Side-chain changes in a nanobody modeled against an actinomycete polyketide cyclase

The target was an actinomycete protein of the polyketide cyclase/dehydrase and lipid transport family, or possibly one domain of it. The site lay across several strands, with a neighboring helix and loops near the N-terminus. All structures and binding outcomes described here were computed from models of the complex, and none was measured.

Target sequence: MVSTLADALPAAEFTEFHDIVIDAPAADVWAALSATTWADLWLTRPLVILRGLRPAKPDTTRGLLEGGPVVPLYREPGRYIAGGRIARPWKPRPELGPAVATLDDLAAPVTGSWLKYGMDFRLHDLPGGRTRLSTFTLCQPTDEAARRAFGRYWRLIRPFSGLIRRDILHAVARRVQMSLGPGSHPVR

Starting nanobody (VHH): QVQLQESGGGTVQPGGSLKLSCSAAPERSSGILIMGWFRQAPGQEREFVAGIKKVGGKTYYADSVKGRFTISRDNAMNAVYLQMNSVKAEDTAVYYCAAIDTYSDDFDEDDFDYWGQGTQVTVSS

A model of the two together, with the target as the first chain:
């Protein structure tokens, strides 16, 4: 049974990795990550909306994997979450492929020219009561036609995808700081 | 905490072959994105030998082993292998498996957070 996004998409050609160190224990970071919604993304929210990745009905209580471009596929509470989807995102109106509910579904062979893609979040314990929160985006075309079509699209959107990922990480960090109160604020 | 276990070390004649294996305990290994091999001969600094990325399978080699050593992995078992062919006396060293849970194109020793205990490879006639 596949338990990580990297194991589900081992041949992903288009990837990006981002992380941030948060001055708080993993439990606090996990709570903040679980509570973060797409409404918390100030910098890149218009980019998500323009791509048609907006949730069908915005809800400030919905998590990042439930109201955005992917669906939840796997969760290890306190440690790891992953979401993914099969689609043709390079189209002006993205075409949805076969539905997936698990990482095994994402990993399974699929007929036709599609992109299998996903993003995950992982918490890494650091010394001093700190946590590294990382996010890995993986995009695996199913054939050469999809690879070429998505490759052209990826070159255009990669800077914006990176901004969205950084915006997410900072939103989680801000939520941790609000939960800890003024005395824990990292500003000097 | 990731724990790495090496195996396959031993004595081999010059020109011979040997295969090293390294496995990570499955309960904490799911976050590993890069694994590799380092070696340290007596009186020398530990040096990079080969590395592999979990996603895409891209491999990297030190110049001294290119064409002779092959790194590979088994995603299903979270294991990495080092096939050593055409070994030379200079390949005698303790070989260490190493891993990290970040994603980078650099294979600097200081970037690896998890290390095995090492396995001895001795090339002698």
């Amino acid at each position: 049974m596949v338990s990580t996004l990297a194991d589900a998409l081992p041949a992903a050609e288009f990837t990006e990795f981002h992380d941030i160190v948060i001055d708080a224990p993993a439990a606090d970071v996990w709570a903040a990550l679980s509570a973060t919604t797409w409404a918390d993304l100030w910098l890149t929210r218009p980019l998500v909306i323009l791509r048609g990745l907006r949730p069908a009905k915005p809800d400030t209580t919905r998590g990042l994997l439930e109201g955005g471009p992917v669906v939840p596929l796997y969760r290890e509470p306190g440690r790891y979450i992953a979401g993914g989807r099969i689609a043709r995102p390079w189209k002006p109106r993205p075409e949805l492929g076969p539905a997936v509910a698990t990482l095994d579904d994402l990993a399974a062979p699929v007929t036709g020219s599609w992109l299998k893609y996903g993003m995950d979040f992982r918490l890494h314990d650091l010394p001093g009561g700190r946590t590294r929160l990382s996010t890995f985006t993986l995009c695996q075309p199913t054939d050469e036609a999809a690879r070429r079509a998505f490759g052209r699209y990826w070159r255009l959107i990669r800077p914006f995808s990176g901004l969205i990922r950084r915006d997410i990480l900072h939103a989680v960090a801000r939520r941790v700081q609000m939960s800890l109160g003024p005395g824990s604020h990292p500003v000097r | 905490q990731v724990q790495l276990q090496e195996s396959g070390g031993g004595t081999v004649q010059p020109g011979g072959s040997l295969k090293l294996s390294c496995s990570a305990a499955p309960e904490r290994s799911s976050g590993i994105l890069i694994m590799g091999w380092f070696r340290q001969a007596p009186g020398q600094e530990r040096e990079f030998v080969a590395g592999i990325k979990k996603v895409g399978g891209k491999t990297y080699y030190a110049d001294s082993v290119k064409g002779r050593f092959t790194i590979s992995r088994d995603n299903a078992m979270n294991a990495v292998y080092l096939q050593m062919n055409s070994v030379k006396a200079e390949d005698t060293a303790v070989y260490y498996c190493a891993a990290i849970d970040t994603y980078s194109d650099d294979f600097d020793e200081d970037d690896f957070d998890y290390w095995g205990q090492g396995t001895q490879v001795t090339v002698s006639s």

Numbering ran sequentially along each chain, without an antibody numbering scheme. Initially, binder Leu33 and Tyr103 lay against target Phe17 and Phe136, with binder Thr102 also against Phe17. Binder Lys54, Val55 and Gly56 met the target's N-terminal region, while binder Ser30 and Asp101 reached its Arg122, His124 and Arg132. Every mutation was in the binder, and each candidate was compared with the working design, the best obtained up to that point.

1. The predicted effect of Ser30Arg/Leu33Thr on binding was strongly negative. In CDR1, Ser30 had hydrogen-bonded to target Arg122, and Leu33 had rested against target Phe17 and Phe136. The candidate could not be placed reliably. Charge repulsion at position 30 and reduced hydrophobic surface at 33 were both plausible causes.

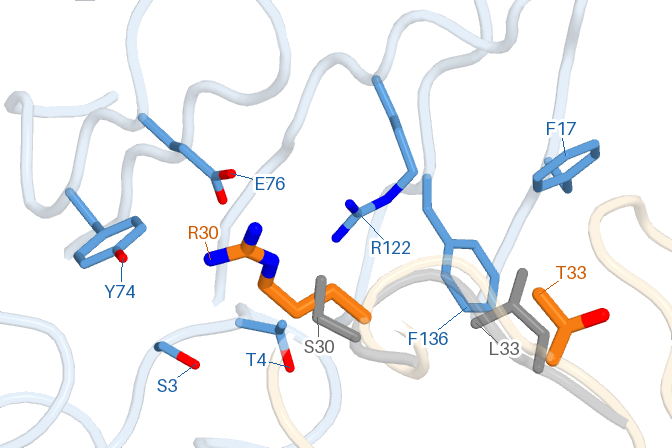
Ser30Arg/Leu33Thr laid onto the earlier pose near target Phe17, Arg122 and Phe136, with old side chains gray, new ones orange and target residues blue. Here and below, any dashes link polar atoms that lie close in one sampled model; the text follows the consensus of the predictions, so the two can differ.

2. With Lys54Gln/Tyr103Arg, the binder was predicted to hold the target much less firmly. Lys54 in CDR2 had formed a salt bridge with target Asp7, and Tyr103 in CDR3 had covered both target phenylalanines. No dependable pose emerged. Glutamine lacked the charge and arginine the aromatic ring, but their effects could not be separated.

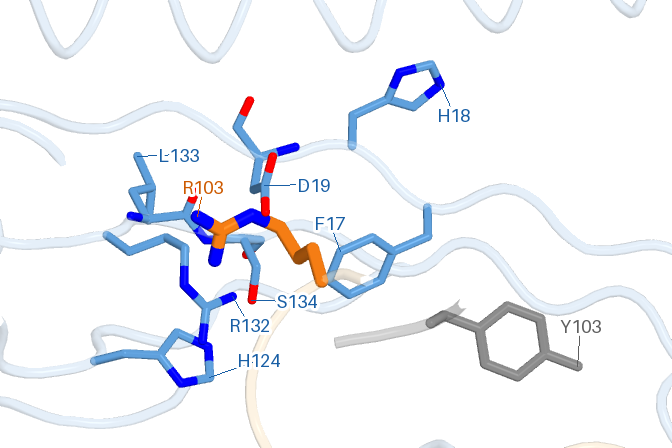
Tyr103Arg laid onto the earlier pose near target Phe17, Asp19 and Arg132.

3. Introducing Tyr103Trp/Tyr114Trp into CDR3 improved predicted binding. Trp103 kept the contacts with target Phe17 and Phe136 and added a hydrogen bond to target Thr15, while binder Val55 lost touch with Phe136. Position 114 made no persistent contact before or after. The contacts pointed toward Trp103, although this pair alone could not assign the credit. The candidate became the working design.

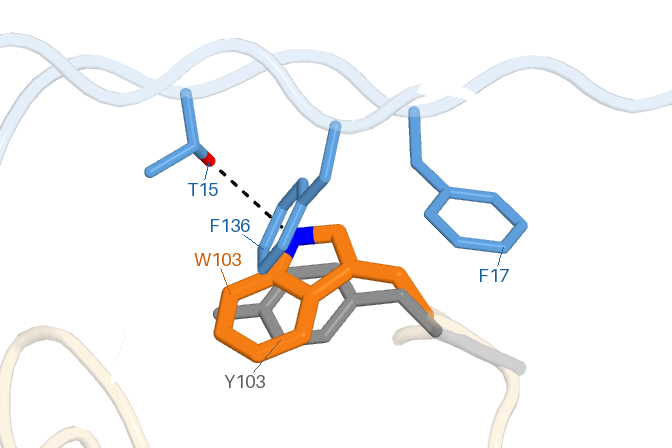
Tyr103Trp with target Thr15, Phe17 and Phe136.

4. Lys54His seemed to hurt binding in the model. Histidine still touched target Ala6, but the salt bridge to target Asp7 became a hydrogen bond, and binder Ser30 lost its backbone hydrogen bond to target Arg122. A shorter, mostly neutral side chain was probably a poorer partner for the carboxylate. Lys54 was retained.

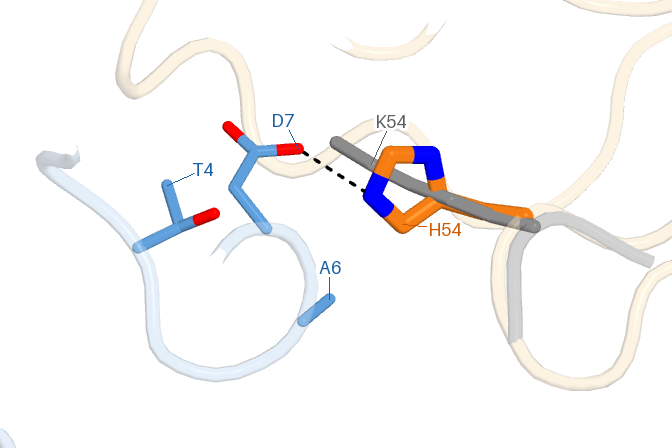
Lys54His with target Thr4, Ala6 and Asp7.

5. In the calculations, Trp103Leu appeared to compromise binding severely. Leucine still reached target Phe17 and Phe136, and binder Val55 regained Phe136, but the hydrogen bond to target Thr15 disappeared. A smaller, purely aliphatic group was apparently insufficient here.

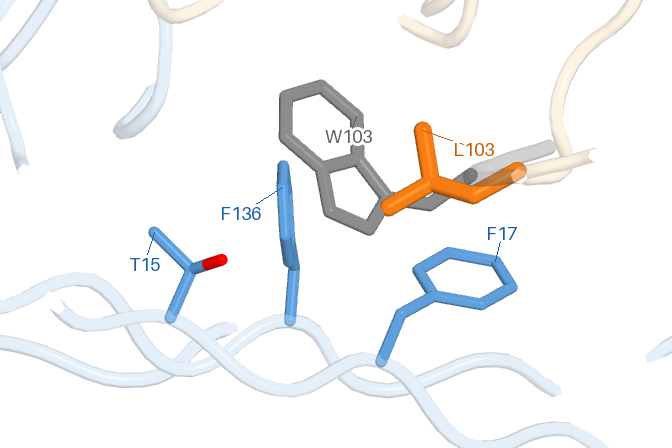
Trp103Leu with target Thr15, Phe17 and Phe136.

6. Trp103Phe was predicted to give a much worse binder. As with leucine, the contacts with both target phenylalanines survived and binder Val55 returned to Phe136, while the bond to target Thr15 was lost. Aromaticity alone therefore seemed inadequate, suggesting that the indole's breadth, its NH donor or both mattered. Trp103 stayed.

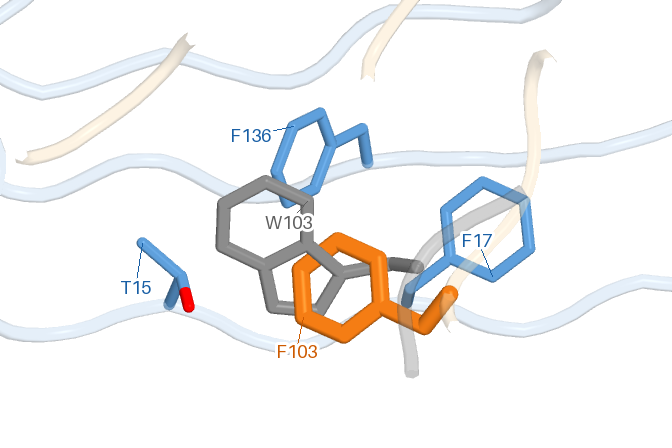
Trp103Phe with target Thr15, Phe17 and Phe136.

7. The computed effect of Val55Tyr on binding was negative. This CDR2 valine had nestled against target Ala6, Ala12 and Leu138. Tyrosine hydrogen-bonded to the target backbone at Ala6 and Leu9 and touched Pro10, Ala12, Thr15, Phe136 and Leu138, but the pose shifted. Binder Asp101 gained a salt bridge to target Arg122, whereas binder Lys54 lost its bridge to Asp7, Leu33 left Phe17, and Ser30 lost its backbone bond to Arg122. The larger ring apparently made its contacts at its neighbors' expense.

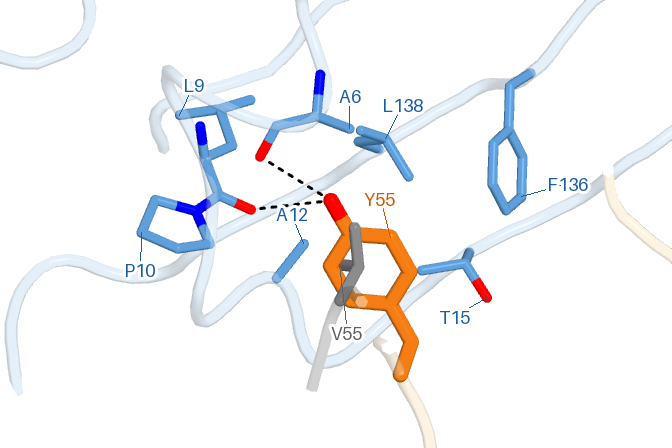
Val55Tyr with target Ala6, Leu9, Pro10, Ala12 and Leu138.

8. With Val55Leu, the binder was expected to grip the target far more weakly. The model gave no trustworthy placement, leaving no new contacts to inspect. Together with the tyrosine result, this suggested that the space by target Ala6, Ala12 and Leu138 suited a compact, beta-branched residue. Valine was kept.

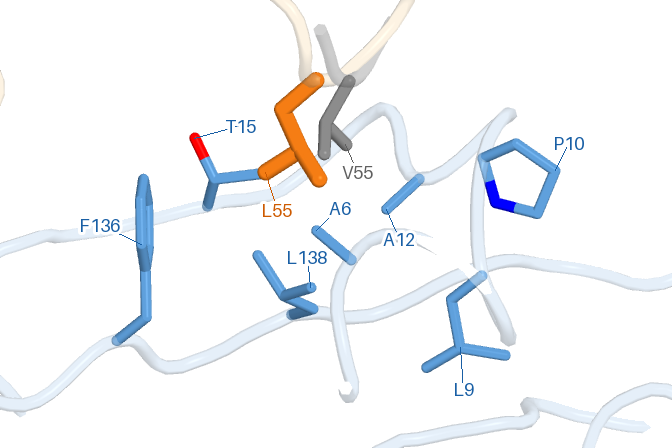
Val55Leu with target Ala6, Ala12 and Leu138.

9. Met35Arg brought a large decline in predicted binding. The CDR1 methionine had made no lasting target contact, and the candidate's position was uncertain, so contacts did not explain the result. A charge at this typically inward-facing position may have disturbed the nanobody itself.

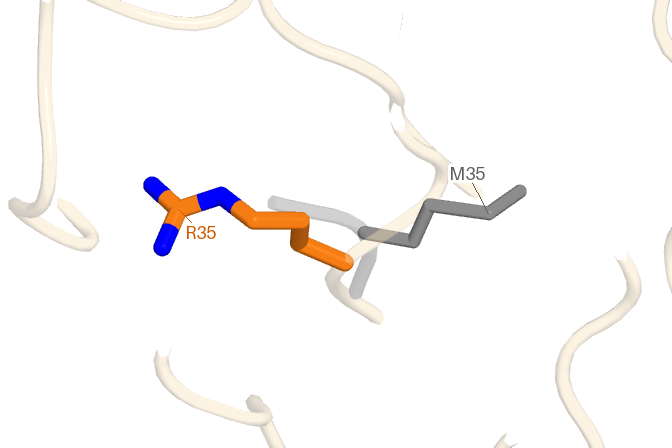
Met35Arg laid onto the earlier pose, with no target residue close enough to be drawn.

10. Asp101Arg seemed, computationally, to hurt binding badly. The CDR3 aspartate had hydrogen-bonded to target His124 and formed a salt bridge with target Arg132. With arginine, no reliable complex was obtained. Reversing the charge beside target Arg122 and Arg132 probably replaced attraction with repulsion.

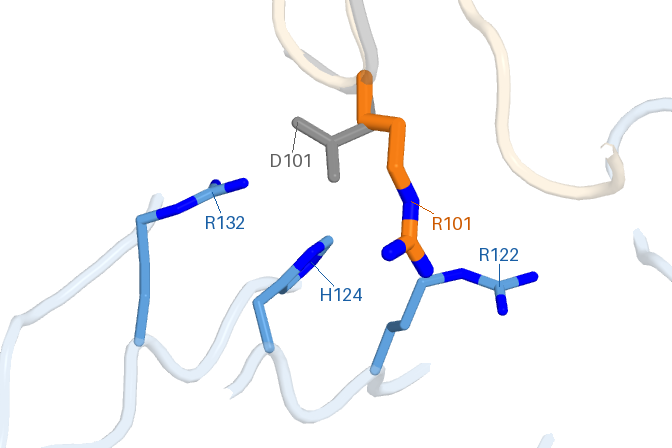
Asp101Arg laid onto the earlier pose near target Arg122, His124 and Arg132.

11. As modeled, Lys54Tyr/Asp101Pro appeared to compromise binding. Tyr54 had no consistent target contact, and Pro101 merely leaned on target His124, so both original salt bridges were lost, as was the backbone bond from binder Ser30 to target Arg122. Binder Arg73 and Asp113 took over the pairings with target Asp7 and Arg132, respectively, and binder Val55 regained Phe136. These replacements may have softened the loss, but the working design stood.

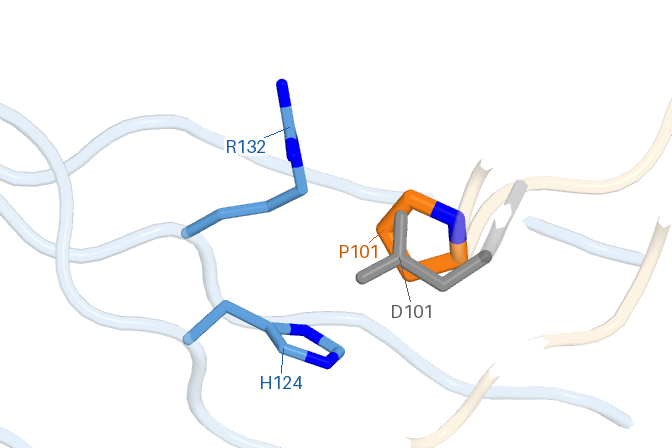
Asp101Pro with target His124 and Arg132.

12. Leu33Phe was expected to yield a far poorer binder. Leucine had fitted against target Phe17 and Phe136, whereas the phenylalanine candidate had no convincing pose. Although an aromatic ring might seem suited to those neighbors, it may have been too bulky or rigid for the space.

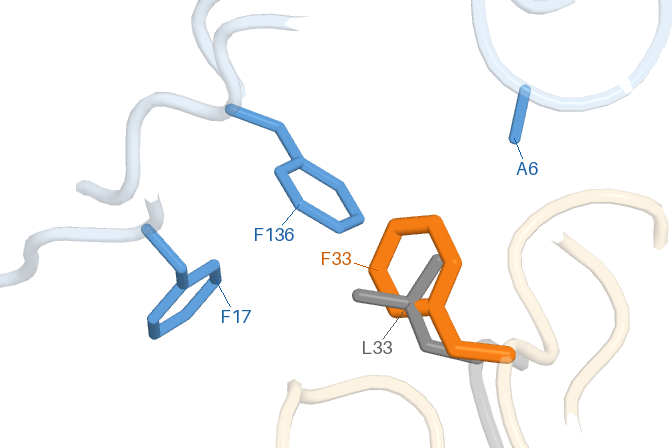
Leu33Phe with target Ala6, Phe17 and Phe136.

13. The modeled effect of Gly31Asp/Lys54Tyr on binding was sharply negative. Gly31 in CDR1 had only grazed target Arg122, and aspartate formed salt bridges with it and target Arg79. Tyr54 gave up target Ala6 and Asp7 and just brushed Pro10, while binder Arg73 paired with Asp7 and binder Val55 regained Phe136. Losing Lys54 or the flexibility of glycine may have outweighed the new charge pairs.

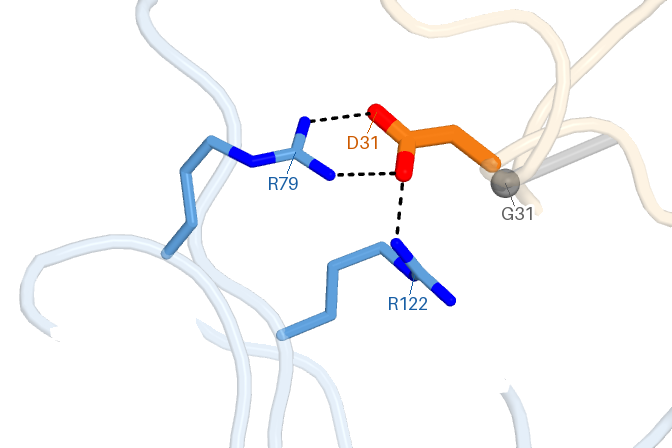
Gly31Asp with target Arg79 and Arg122.

14. With Thr102Arg/Ser104Ile in CDR3, the binder was predicted to hold the target more firmly. Arg102 kept threonine's contact with target Phe17 and also lay along target Arg132, despite their like charges. Position 104 made no sustained contact in either form. The longer side chain at 102 may have covered more surface, but neither mutation was tested alone. Both entered the working design.

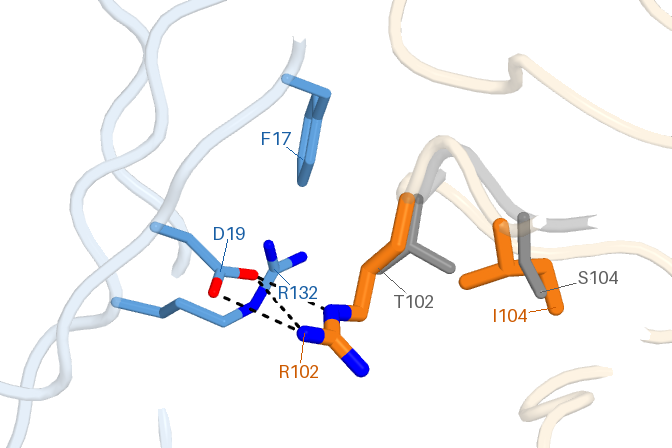
Thr102Arg/Ser104Ile with target Phe17, Asp19 and Arg132.

15. Ser30Leu/Gly31Gln left predicted binding essentially unchanged. Both original residues had only marginal target contacts by this stage. Leu30 settled against target His124, while Gln31 hydrogen-bonded to target Thr4 and touched Arg122. Binder Asp101, however, lost its hydrogen bond and packing with His124, so gains and losses plausibly canceled. The pair was not adopted.

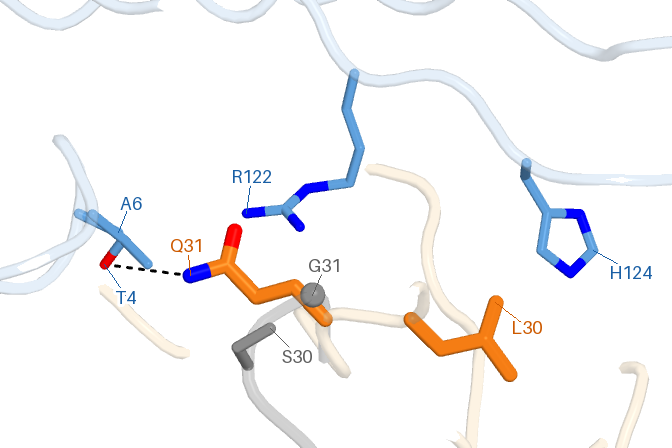
Ser30Leu/Gly31Gln with target Thr4, Arg122 and His124.

16. Ile100Thr seemed to help binding in the model. The CDR3 isoleucine had no stable target contact, and threonine only skimmed target Arg132. Elsewhere, binder Asp113 gained a salt bridge to Arg132 and contact with target His124, and binder Asp101 reached target Arg122, although binder Leu33 left Phe17. The benefit was probably indirect, with the smaller, polar residue letting the loop settle differently. The mutation was carried forward.

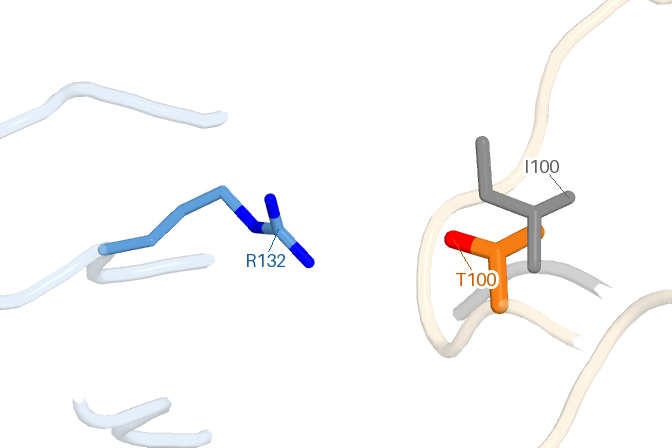
Ile100Thr with target Arg132.

17. By prediction, Arg28Gln/Leu33Arg appeared to impair binding greatly. Position 28 in CDR1 had no regular target contact either way. Whereas Leu33 had touched target Phe136, Arg33 reached Phe17 as well, formed a salt bridge with target Asp120 and hydrogen-bonded to target Ser134. It also approached target Arg122. That repulsion and the cost of burying a charge may have dominated, though Gln28 could have contributed. Neither was kept.

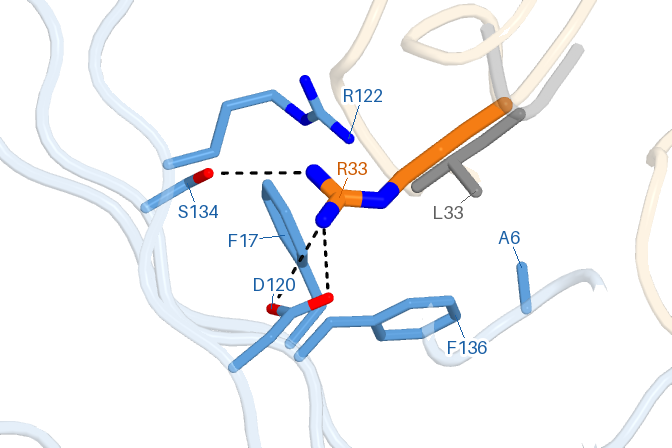
Leu33Arg with target Phe17, Asp120, Arg122, Ser134 and Phe136.

18. Asp113Arg was computed to give a worse binder. The CDR3 aspartate had touched target His124 and paired with target Arg132, whereas arginine hydrogen-bonded to His124 and the backbone of target Asp125. Binder Leu33 regained Phe17, but binder Asp101 lost its contact with Arg122 and its bridge to Arg132, and binder Arg102 also left Arg132. The charge reversal apparently unsettled the network around that arginine, and Asp113 was retained.

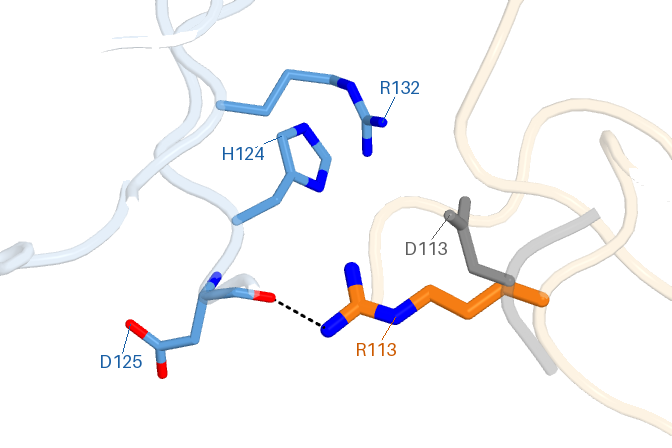
Asp113Arg with target His124, Asp125 and Arg132.

The best design overall was candidate 16, carrying Ile100Thr/Thr102Arg/Tyr103Trp/Ser104Ile/Tyr114Trp, all in CDR3. It was predicted to bind far better than the starting nanobody, with a confidently modeled interface. In that complex, binder Arg102 also formed a salt bridge with target Asp19, and binder Trp114 rested against target His124.

Final sequence: QVQLQESGGGTVQPGGSLKLSCSAAPERSSGILIMGWFRQAPGQEREFVAGIKKVGGKTYYADSVKGRFTISRDNAMNAVYLQMNSVKAEDTAVYYCAATDRWIDDFDEDDFDWWGQGTQVTVSS

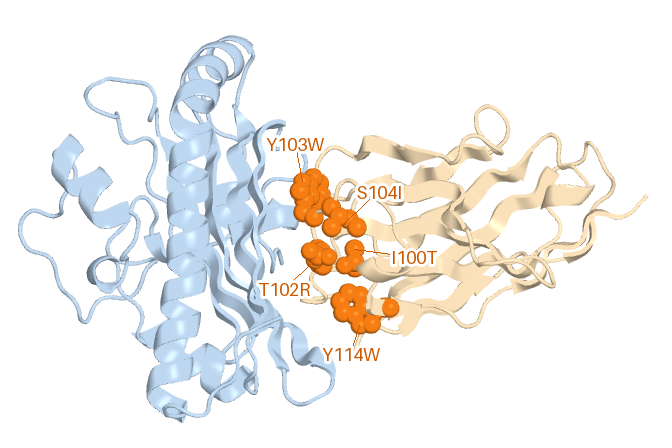
The whole final complex, with the target pale blue, the binder pale orange and side chains differing from the start shown as orange spheres.

For this target, the predictions favored tryptophan at binder position 103, covering target Phe17 and Phe136 while hydrogen-bonding to Thr15. They favored modest aliphatic residues nearby, with binder Leu33 against Phe136 and Val55 against Ala6, Ala12 and Leu138. Binder Gly56 supplied a backbone hydrogen bond to target Pro10, but was never varied. Among charged positions, they favored binder Lys54 opposite target Asp7, and aspartates at 101 and 113 opposite target His124 and Arg132, supported by threonine at 100. Arg102, Ile104 and Trp114 belonged to favorable pairs, with their individual contributions unresolved.

The predictions argued against leucine or phenylalanine at binder position 103, larger residues at 33 or 55, replacing Lys54, and arginine at 35, 101 or 113. New contacts were not enough in themselves, particularly when they displaced established ones.